# Antibody recognition of a Macrococcus IrrE N-terminal-like domain

The site on this Macrococcus IrrE N-terminal-like domain-containing protein poses a mixed chemical problem. Lysine, arginine and glutamate side chains lie among small nonpolar patches and loop backbone, so a binder must cover greasy surface without stranding charges or hydrogen-bonding groups. All structures and outcomes here are model predictions, untested by experiment.

Target sequence: MNLMKLRIGHIDYEVIEQKKPKNDDGTVCVGIIDYFDHEILLMKSLSAEHKRKTLAHEITHGLLHESGFETDEGIHSEDTVNRIGLTLHGFLKDNIEALYELYKPL

Starting antibody Fv: VH: EVQLVESGGGLVQPGGSLRLSCAASGFDYDDDRTHWVRQAPGKGLEWVASISDDGDNIYYADSVKGRFTISADTSKNTAYLQMNSLRAEDTAVYYCARKSEEFIFAIFLDYWGQGTLVTVSS VL: DIQMTQSPSSLSASVGDRVTITCRASQSIIVALAWYQQKPGKAPKLLIYSADKLQSGVPSRFSGSRSGTDFTLTISSLQPEDFATYYCQQALTEPLTFGQGTKVEIK

The two are predicted to dock like this:
Amino acid sequence: MNLMKLRIGHIDYEVIEQKKPKNDDGTVCVGIIDYFDHEILLMKSLSAEHKRKTLAHEITHGLLHESGFETDEGIHSEDTVNRIGLTLHGFLKDNIEALYELYKPL
Amino acid sequence: EVQLVESGGGLVQPGGSLRLSCAASGFDYDDDRTHWVRQAPGKGLEWVASISDDGDNIYYADSVKGRFTISADTSKNTAYLQMNSLRAEDTAVYYCARKSEEFIFAIFLDYWGQGTLVTVSS
Amino acid sequence: DIQMTQSPSSLSASVGDRVTITCRASQSIIVALAWYQQKPGKAPKLLIYSADKLQSGVPSRFSGSRSGTDFTLTISSLQPEDFATYYCQQALTEPLTFGQGTKVEIK
């Protein structure tokens, strides 16, 4: 069920669940970001926590891409995304209430 | 229209084994998850294990790890809990439960079976 | 593991009373908190999800609220069918953990 949109840069990405998300070479992945169709795909069978961690990972790919770093260009590597994605997940989990209070409509 | 039915409970001696089943009907077995939750007589609820419908994604509570094995048969819309090396403290009503697919990022259990009683006693 | 501390363990109340049950998480669970009602011999029934959202078919006298890691279930005017045991559950991650339960009894 695709119930979430996330704006990254100027692009709205649809977050969608799929049973067996496949990248371009046919490999099943737990998460995929598609920059052309503007979709973030999450494997449906993951636990809720693993889905949230995977989403942060794909958001990190999106942030790098929309900042002008194509996949494997500059700092846009899986190692960078793994590291920042995990930190982003923890940061959001621990700080979301404070961020909401800061950014909520006045 | 969604219905979960547990079966396989009974009386067993310490050290024995039982296999519980959770048959699901009235929805598509579509890579969501089945959870087992138990309740000892007069006690609260304790989560035991969960499995994705495709059988590939499994979690156990520490209290049962190494003794219980969860599995799924997608063709029968059924999850199984194989309980080995049973102890008196495993005595409980065992429920299977599932969340609605609309709950993507949190585990709110809105479908429950009737429960099946497991008694571990000499 | 995330511990859920629920209080009181039991309470006695009369029809029409306002009843409040509290639950505290040992760490942040955001709004991933469910409340269940369980009657003797029956499976638990989901009442509240996401801390304050009513499940379909649940009467509006039930409400939930959150303050940080403290969560509250309120029954604004207790009815005869509300005498039951209530459980909170953190829904953020496995292992799922439940509060100890609150038995609401007739006075």

Numbering is sequential along each chain. Antibody residues are marked heavy or light, and all others belong to the target. Each trial modifies the reference, the best design so far, and is compared with it.

Initially, heavy CDR1 and CDR2 meet the loop from Lys44 to Ser47, while heavy Phe105 in CDR3 lies against Met4, Leu42 and the helix bearing Lys51 and Arg52. Light CDR3 meets the same helix, and other light residues reach Ile96 and Glu97.

## The segment from Lys44 to Arg52

In trial 1, light E94F scores far below the starting design. Light Glu94, in CDR3, only grazes Ser47, and with phenylalanine the model finds no reliable binding arrangement. A large nonpolar ring may fit poorly beside this polar loop, but there are no dependable new contacts to test that idea.

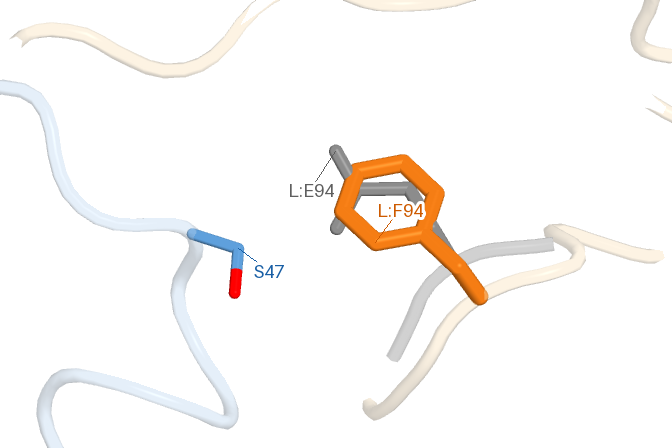
Light E94F beside Ser47, with the variant laid onto the earlier pose, the old side chain gray, the new one orange and target residues blue. Only one of the repeated predictions is pictured each time, with dashes for its possible hydrogen bonds; the text follows the consensus of the predictions, so the two can differ.

Heavy R33W, in trial 2, is far superior by the score and becomes the reference. The CDR1 arginine hydrogen-bonds to the Ser45 backbone; tryptophan instead bonds to the Lys44 backbone and packs along Ser45, Leu46 and Ser47. Heavy Asp54 and Asn57 gain hydrogen bonds to Ser45, although heavy Asp30 loses its links to Lys44. The indole probably suits this loop because it combines a broad face with a hydrogen-bond donor.

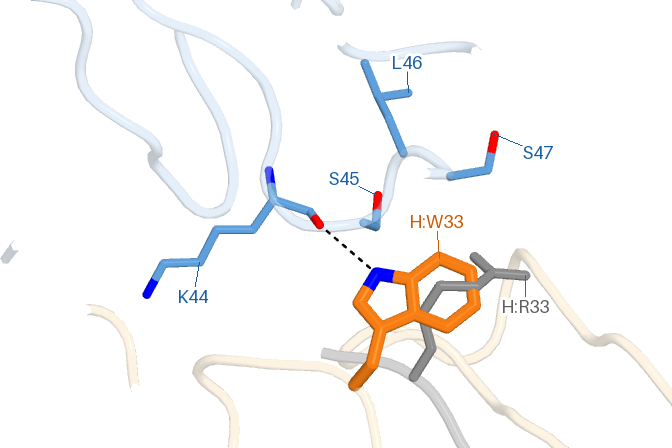
Heavy R33W with Lys44, Ser45, Leu46 and Ser47.

Trial 3 introduces light T93F, which scores below the reference. The CDR3 threonine brushes Ala48, Glu49 and Arg52, whereas phenylalanine brushes only Arg52, and neighboring light Glu94 stops packing on Ser47. Despite gains by heavy Trp33 and Phe105, the ring seems to add bulk without finding a surface of its own.

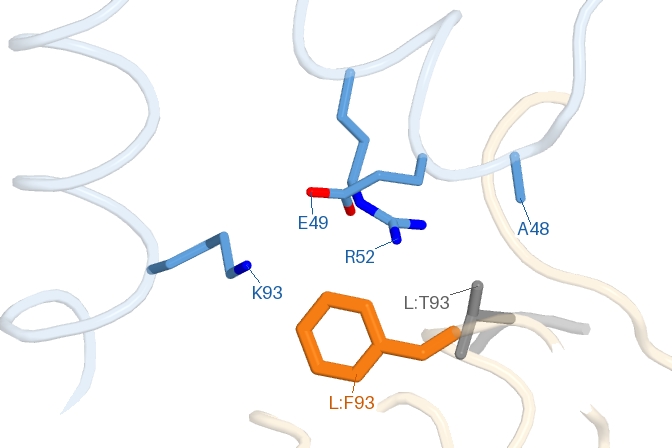
Light T93F with Ala48, Glu49, Arg52 and Lys93.

Light L92F scores about level with the reference in trial 4 and is not kept. Both side chains pack on Arg52, the backbone hydrogen bond to that residue persists, and phenylalanine also reaches Lys93. The shared contacts probably matter more than the extra reach.

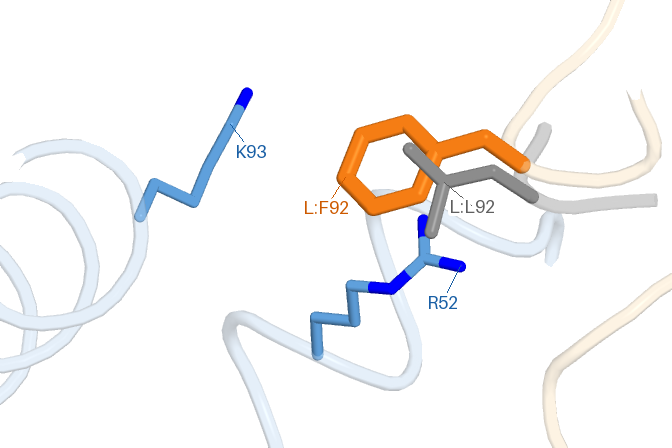
Light L92F with Arg52 and Lys93.

Trial 5 combines heavy W33L/light T93I and is inferior by the score. Leucine cannot reproduce the indole's bond to Lys44 and makes only glancing contact with Ser45 and Leu46. Light Ile93 packs on Glu49, and heavy Asp54 trades its Ser45 hydrogen bond for a salt bridge to Lys20. Reduced coverage of the loop is a plausible cause, though the two substitutions are not separated.

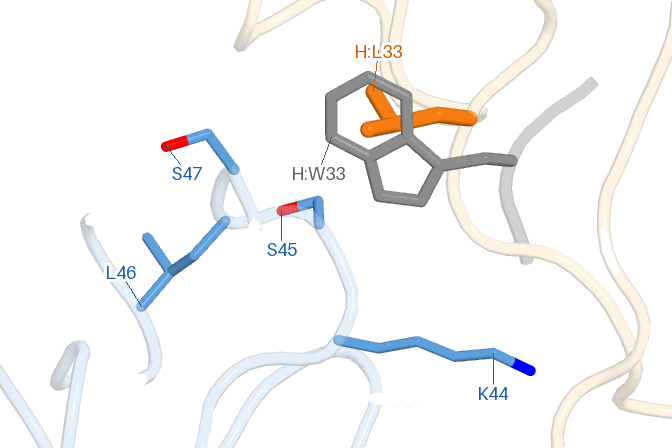
Heavy W33L with Lys44, Ser45, Leu46 and Ser47.

## The Lys51 helix and its preceding loop

In trial 6, heavy F105L scores far above the reference and replaces it. Leucine retains packing on Met4, Leu42 and Lys51, gives up Leu55 and adds Arg52. Its backbone hydrogen bond shifts from Arg52 to Glu17, on a target strand. Heavy Asp31 gains a salt bridge to Lys19, while heavy Glu101 loses one to Lys44. A smaller nonpolar side chain may let CDR3 settle more comfortably between strand and helix.

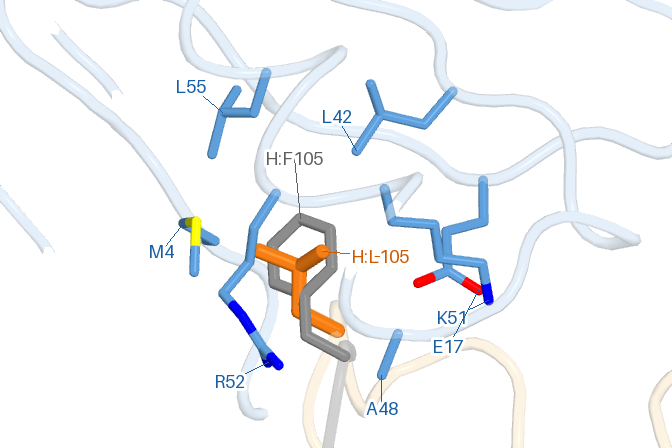
Heavy F105L with Met4, Glu17, Leu42, Lys51, Arg52 and Leu55.

Light E94Y, in trial 7, is far inferior by the score. In this reference, light Glu94 hydrogen-bonds to the Ala48 backbone, whereas tyrosine has no persistent target contact. The heavy Asp31–Lys19 bridge and the heavy Leu105 bond to Glu17 also disappear. Both aromatics tried here fare badly, plausibly because a carboxylate better suits the exposed backbone NH groups at the start of a helix.

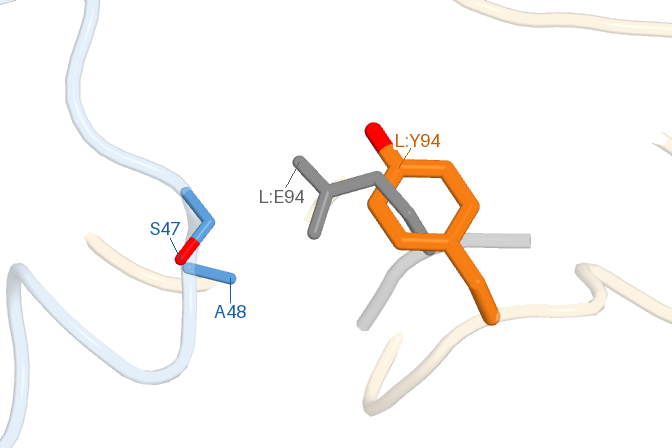
Light E94Y with Ser47 and Ala48.

For trial 8, heavy W33Y scores far below the reference. Tryptophan by now bonds to the backbone of both Lys44 and Leu46 and packs from Ser45 to Ser47; tyrosine bonds and packs only at Ser45. Aromaticity alone appears insufficient, with the indole's size and donor geometry the likely advantages.

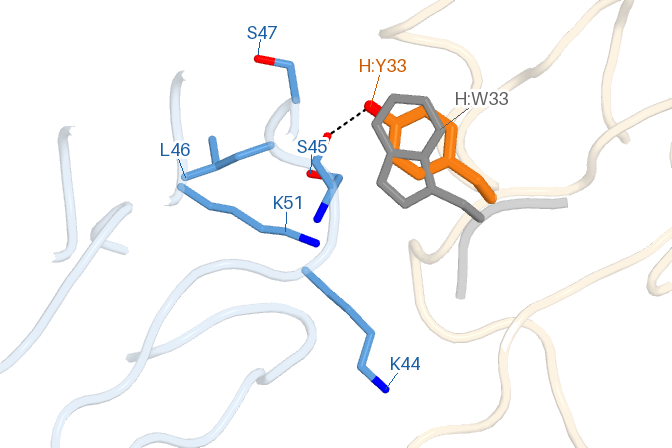
Heavy W33Y with Lys44, Ser45, Leu46, Ser47 and Lys51.

## Glu17 and the rim of the interface

Trial 9 pairs heavy D32S/light Y49W, and the variant is far inferior by the score. Heavy Asp32, in CDR1, lies near the like-charged Glu17, and light Tyr49, in the framework, packs on Asn2. Neither replacement holds a steady target contact. The apparent repulsion goes, but so does a salt bridge between heavy Lys99 and Glu17. Either substitution could contribute.

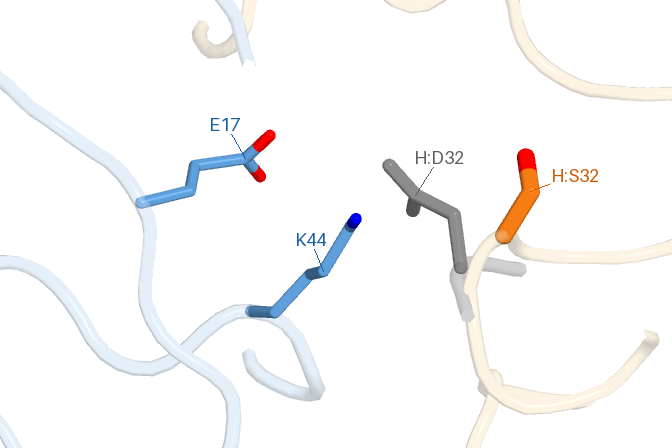
Heavy D32S with Glu17 and Lys44.

Heavy N57S/F103D scores far below the reference in trial 10. In CDR2, serine preserves the asparagine's hydrogen bond to the Ser45 backbone. In CDR3, phenylalanine skims Asn2 and Glu17, while aspartate makes no lasting contact. Heavy Asp31 also loses its backbone bond to Lys44. A new acid near Glu17 may be unfavorable, but its effect is not isolated.

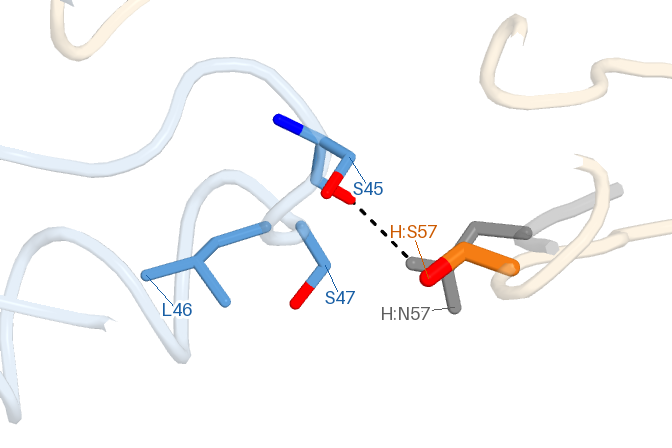
Heavy N57S with Ser45, Leu46 and Ser47.

In trial 11, heavy K99E/light S28N is far inferior by the score. Heavy Lys99, in CDR3, bridges to Glu17 despite lying near Lys51, and glutamate engages neither. Light residue 28, in CDR1, exchanges a hydrogen bond to Glu97 for one to the Lys93 backbone. Charge reversal beside Glu17 is a reasonable suspect, although both changes remove a polar contact.

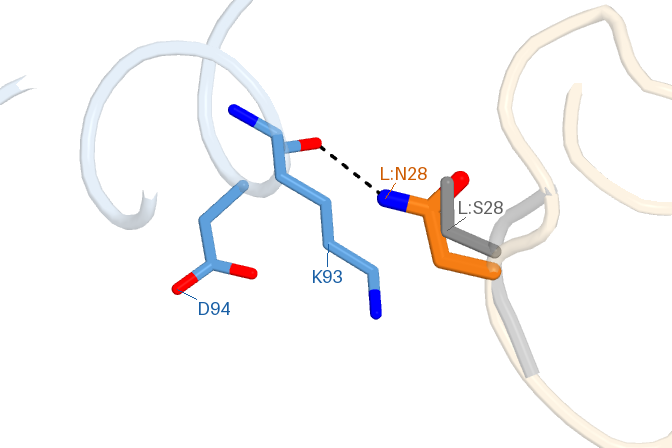
Light S28N with Lys93 and Asp94, the old binder laid onto the new pose.

Light Y49F, in trial 12, is essentially tied with the reference, which stays. Phenylalanine packs on Asn2 as tyrosine does, suggesting that the hydroxyl contributes little.

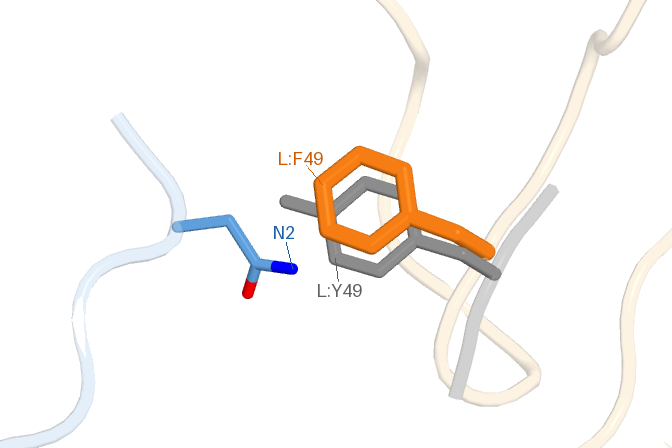
Light Y49F with Asn2.

Trial 13 makes heavy D32I alone and scores far below the reference. Isoleucine has no stable target contact. As in the variant containing heavy Ser32, the heavy Lys99–Glu17 bridge is lost, along with packing by heavy Glu102 on Met1 and heavy Ile104 on Met4. Heavy Asp32 may therefore help position CDR3, outweighing its proximity to another acid.

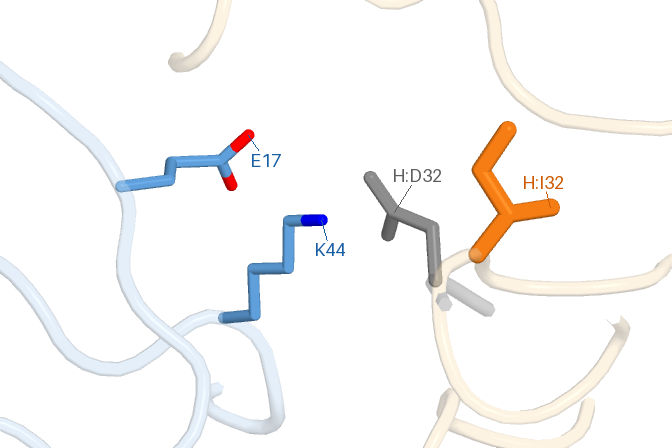
Heavy D32I with Glu17 and Lys44.

## Heavy CDR3 between strand and helix

With heavy I104F, trial 14 is far inferior by the score. Isoleucine packs on Met4, Val15 and Glu17, and phenylalanine extends this to Ile16 and Leu42. However, heavy Leu105 loses its backbone bond to Glu17, and heavy Trp33 its bond to Lys44. The ring touches more of the target but may displace its neighbors in doing so.

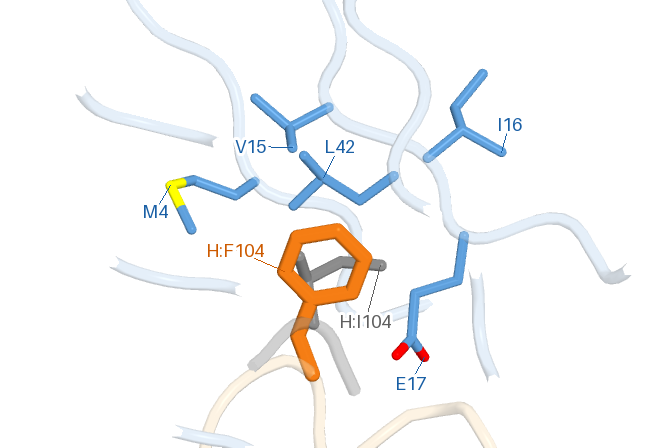
Heavy I104F with Met4, Val15, Ile16, Glu17 and Leu42.

In trial 15, heavy E101D/L105V scores above the reference and is adopted. Heavy Glu101 has no steady contact, whereas the shorter aspartate forms a salt bridge with Lys44. Valine keeps the backbone bond to Glu17 and the packing on Lys51 and Arg52, exchanging Met4 and Leu42 for Ala48. The bridge, the more compact side chain or both may account for the gain.

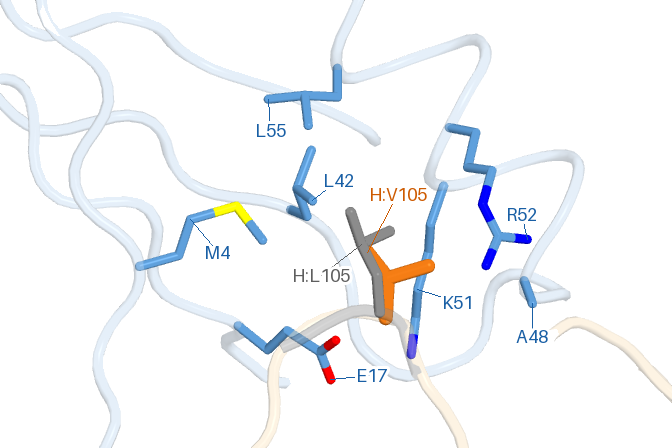
Heavy L105V with Met4, Glu17, Leu42, Ala48, Lys51 and Arg52.

## The assembled interface

The trial 15 design is the best overall. It carries heavy R33W/E101D/F105V with an unchanged light chain, scores far above the start and has a confidently predicted interface.

Final design: VH: EVQLVESGGGLVQPGGSLRLSCAASGFDYDDDWTHWVRQAPGKGLEWVASISDDGDNIYYADSVKGRFTISADTSKNTAYLQMNSLRAEDTAVYYCARKSDEFIVAIFLDYWGQGTLVTVSS VL: DIQMTQSPSSLSASVGDRVTITCRASQSIIVALAWYQQKPGKAPKLLIYSADKLQSGVPSRFSGSRSGTDFTLTISSLQPEDFATYYCQQALTEPLTFGQGTKVEIK

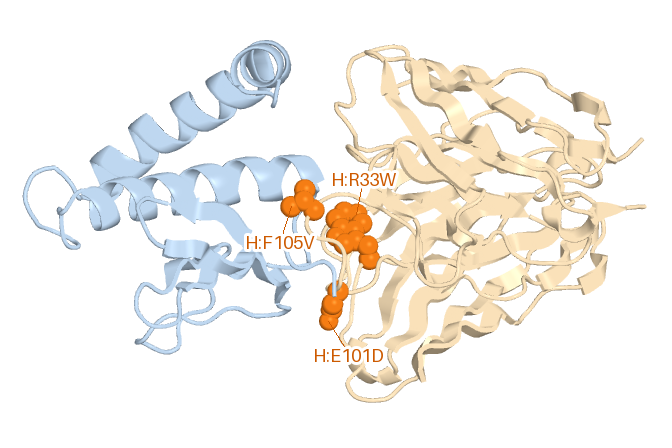
The final complex, with the target pale blue, the binder pale orange and side chains that differ from the start as orange spheres.

The predictions favor tryptophan at heavy 33, covering Ser45 to Ser47 and bonding to the loop backbone, with polar CDR2 residues around Ser45. Between strand and helix, they favor modest aliphatic side chains: isoleucine at heavy 104 and leucine or valine at heavy 105, whose backbone bonds to Glu17. Valine was tried only alongside heavy Asp101.

The preferred charge pattern places heavy Asp31 against Lys19, heavy Asp101 against Lys44 and heavy Lys99 against Glu17, and it retains heavy Asp32. On the light chain, Glu94 meets the Ala48 backbone, residue 92 holds Arg52, and Ser28, Ile30 and Arg66 engage Ile96 and Glu97. Phenylalanine is tolerated without benefit at light 49 and 92.

The predictions argue against aromatic rings at light 93 and 94 or heavy 104 and 105, against tyrosine or arginine in place of heavy Trp33, and against removing heavy Asp32 merely because it lies near a like charge.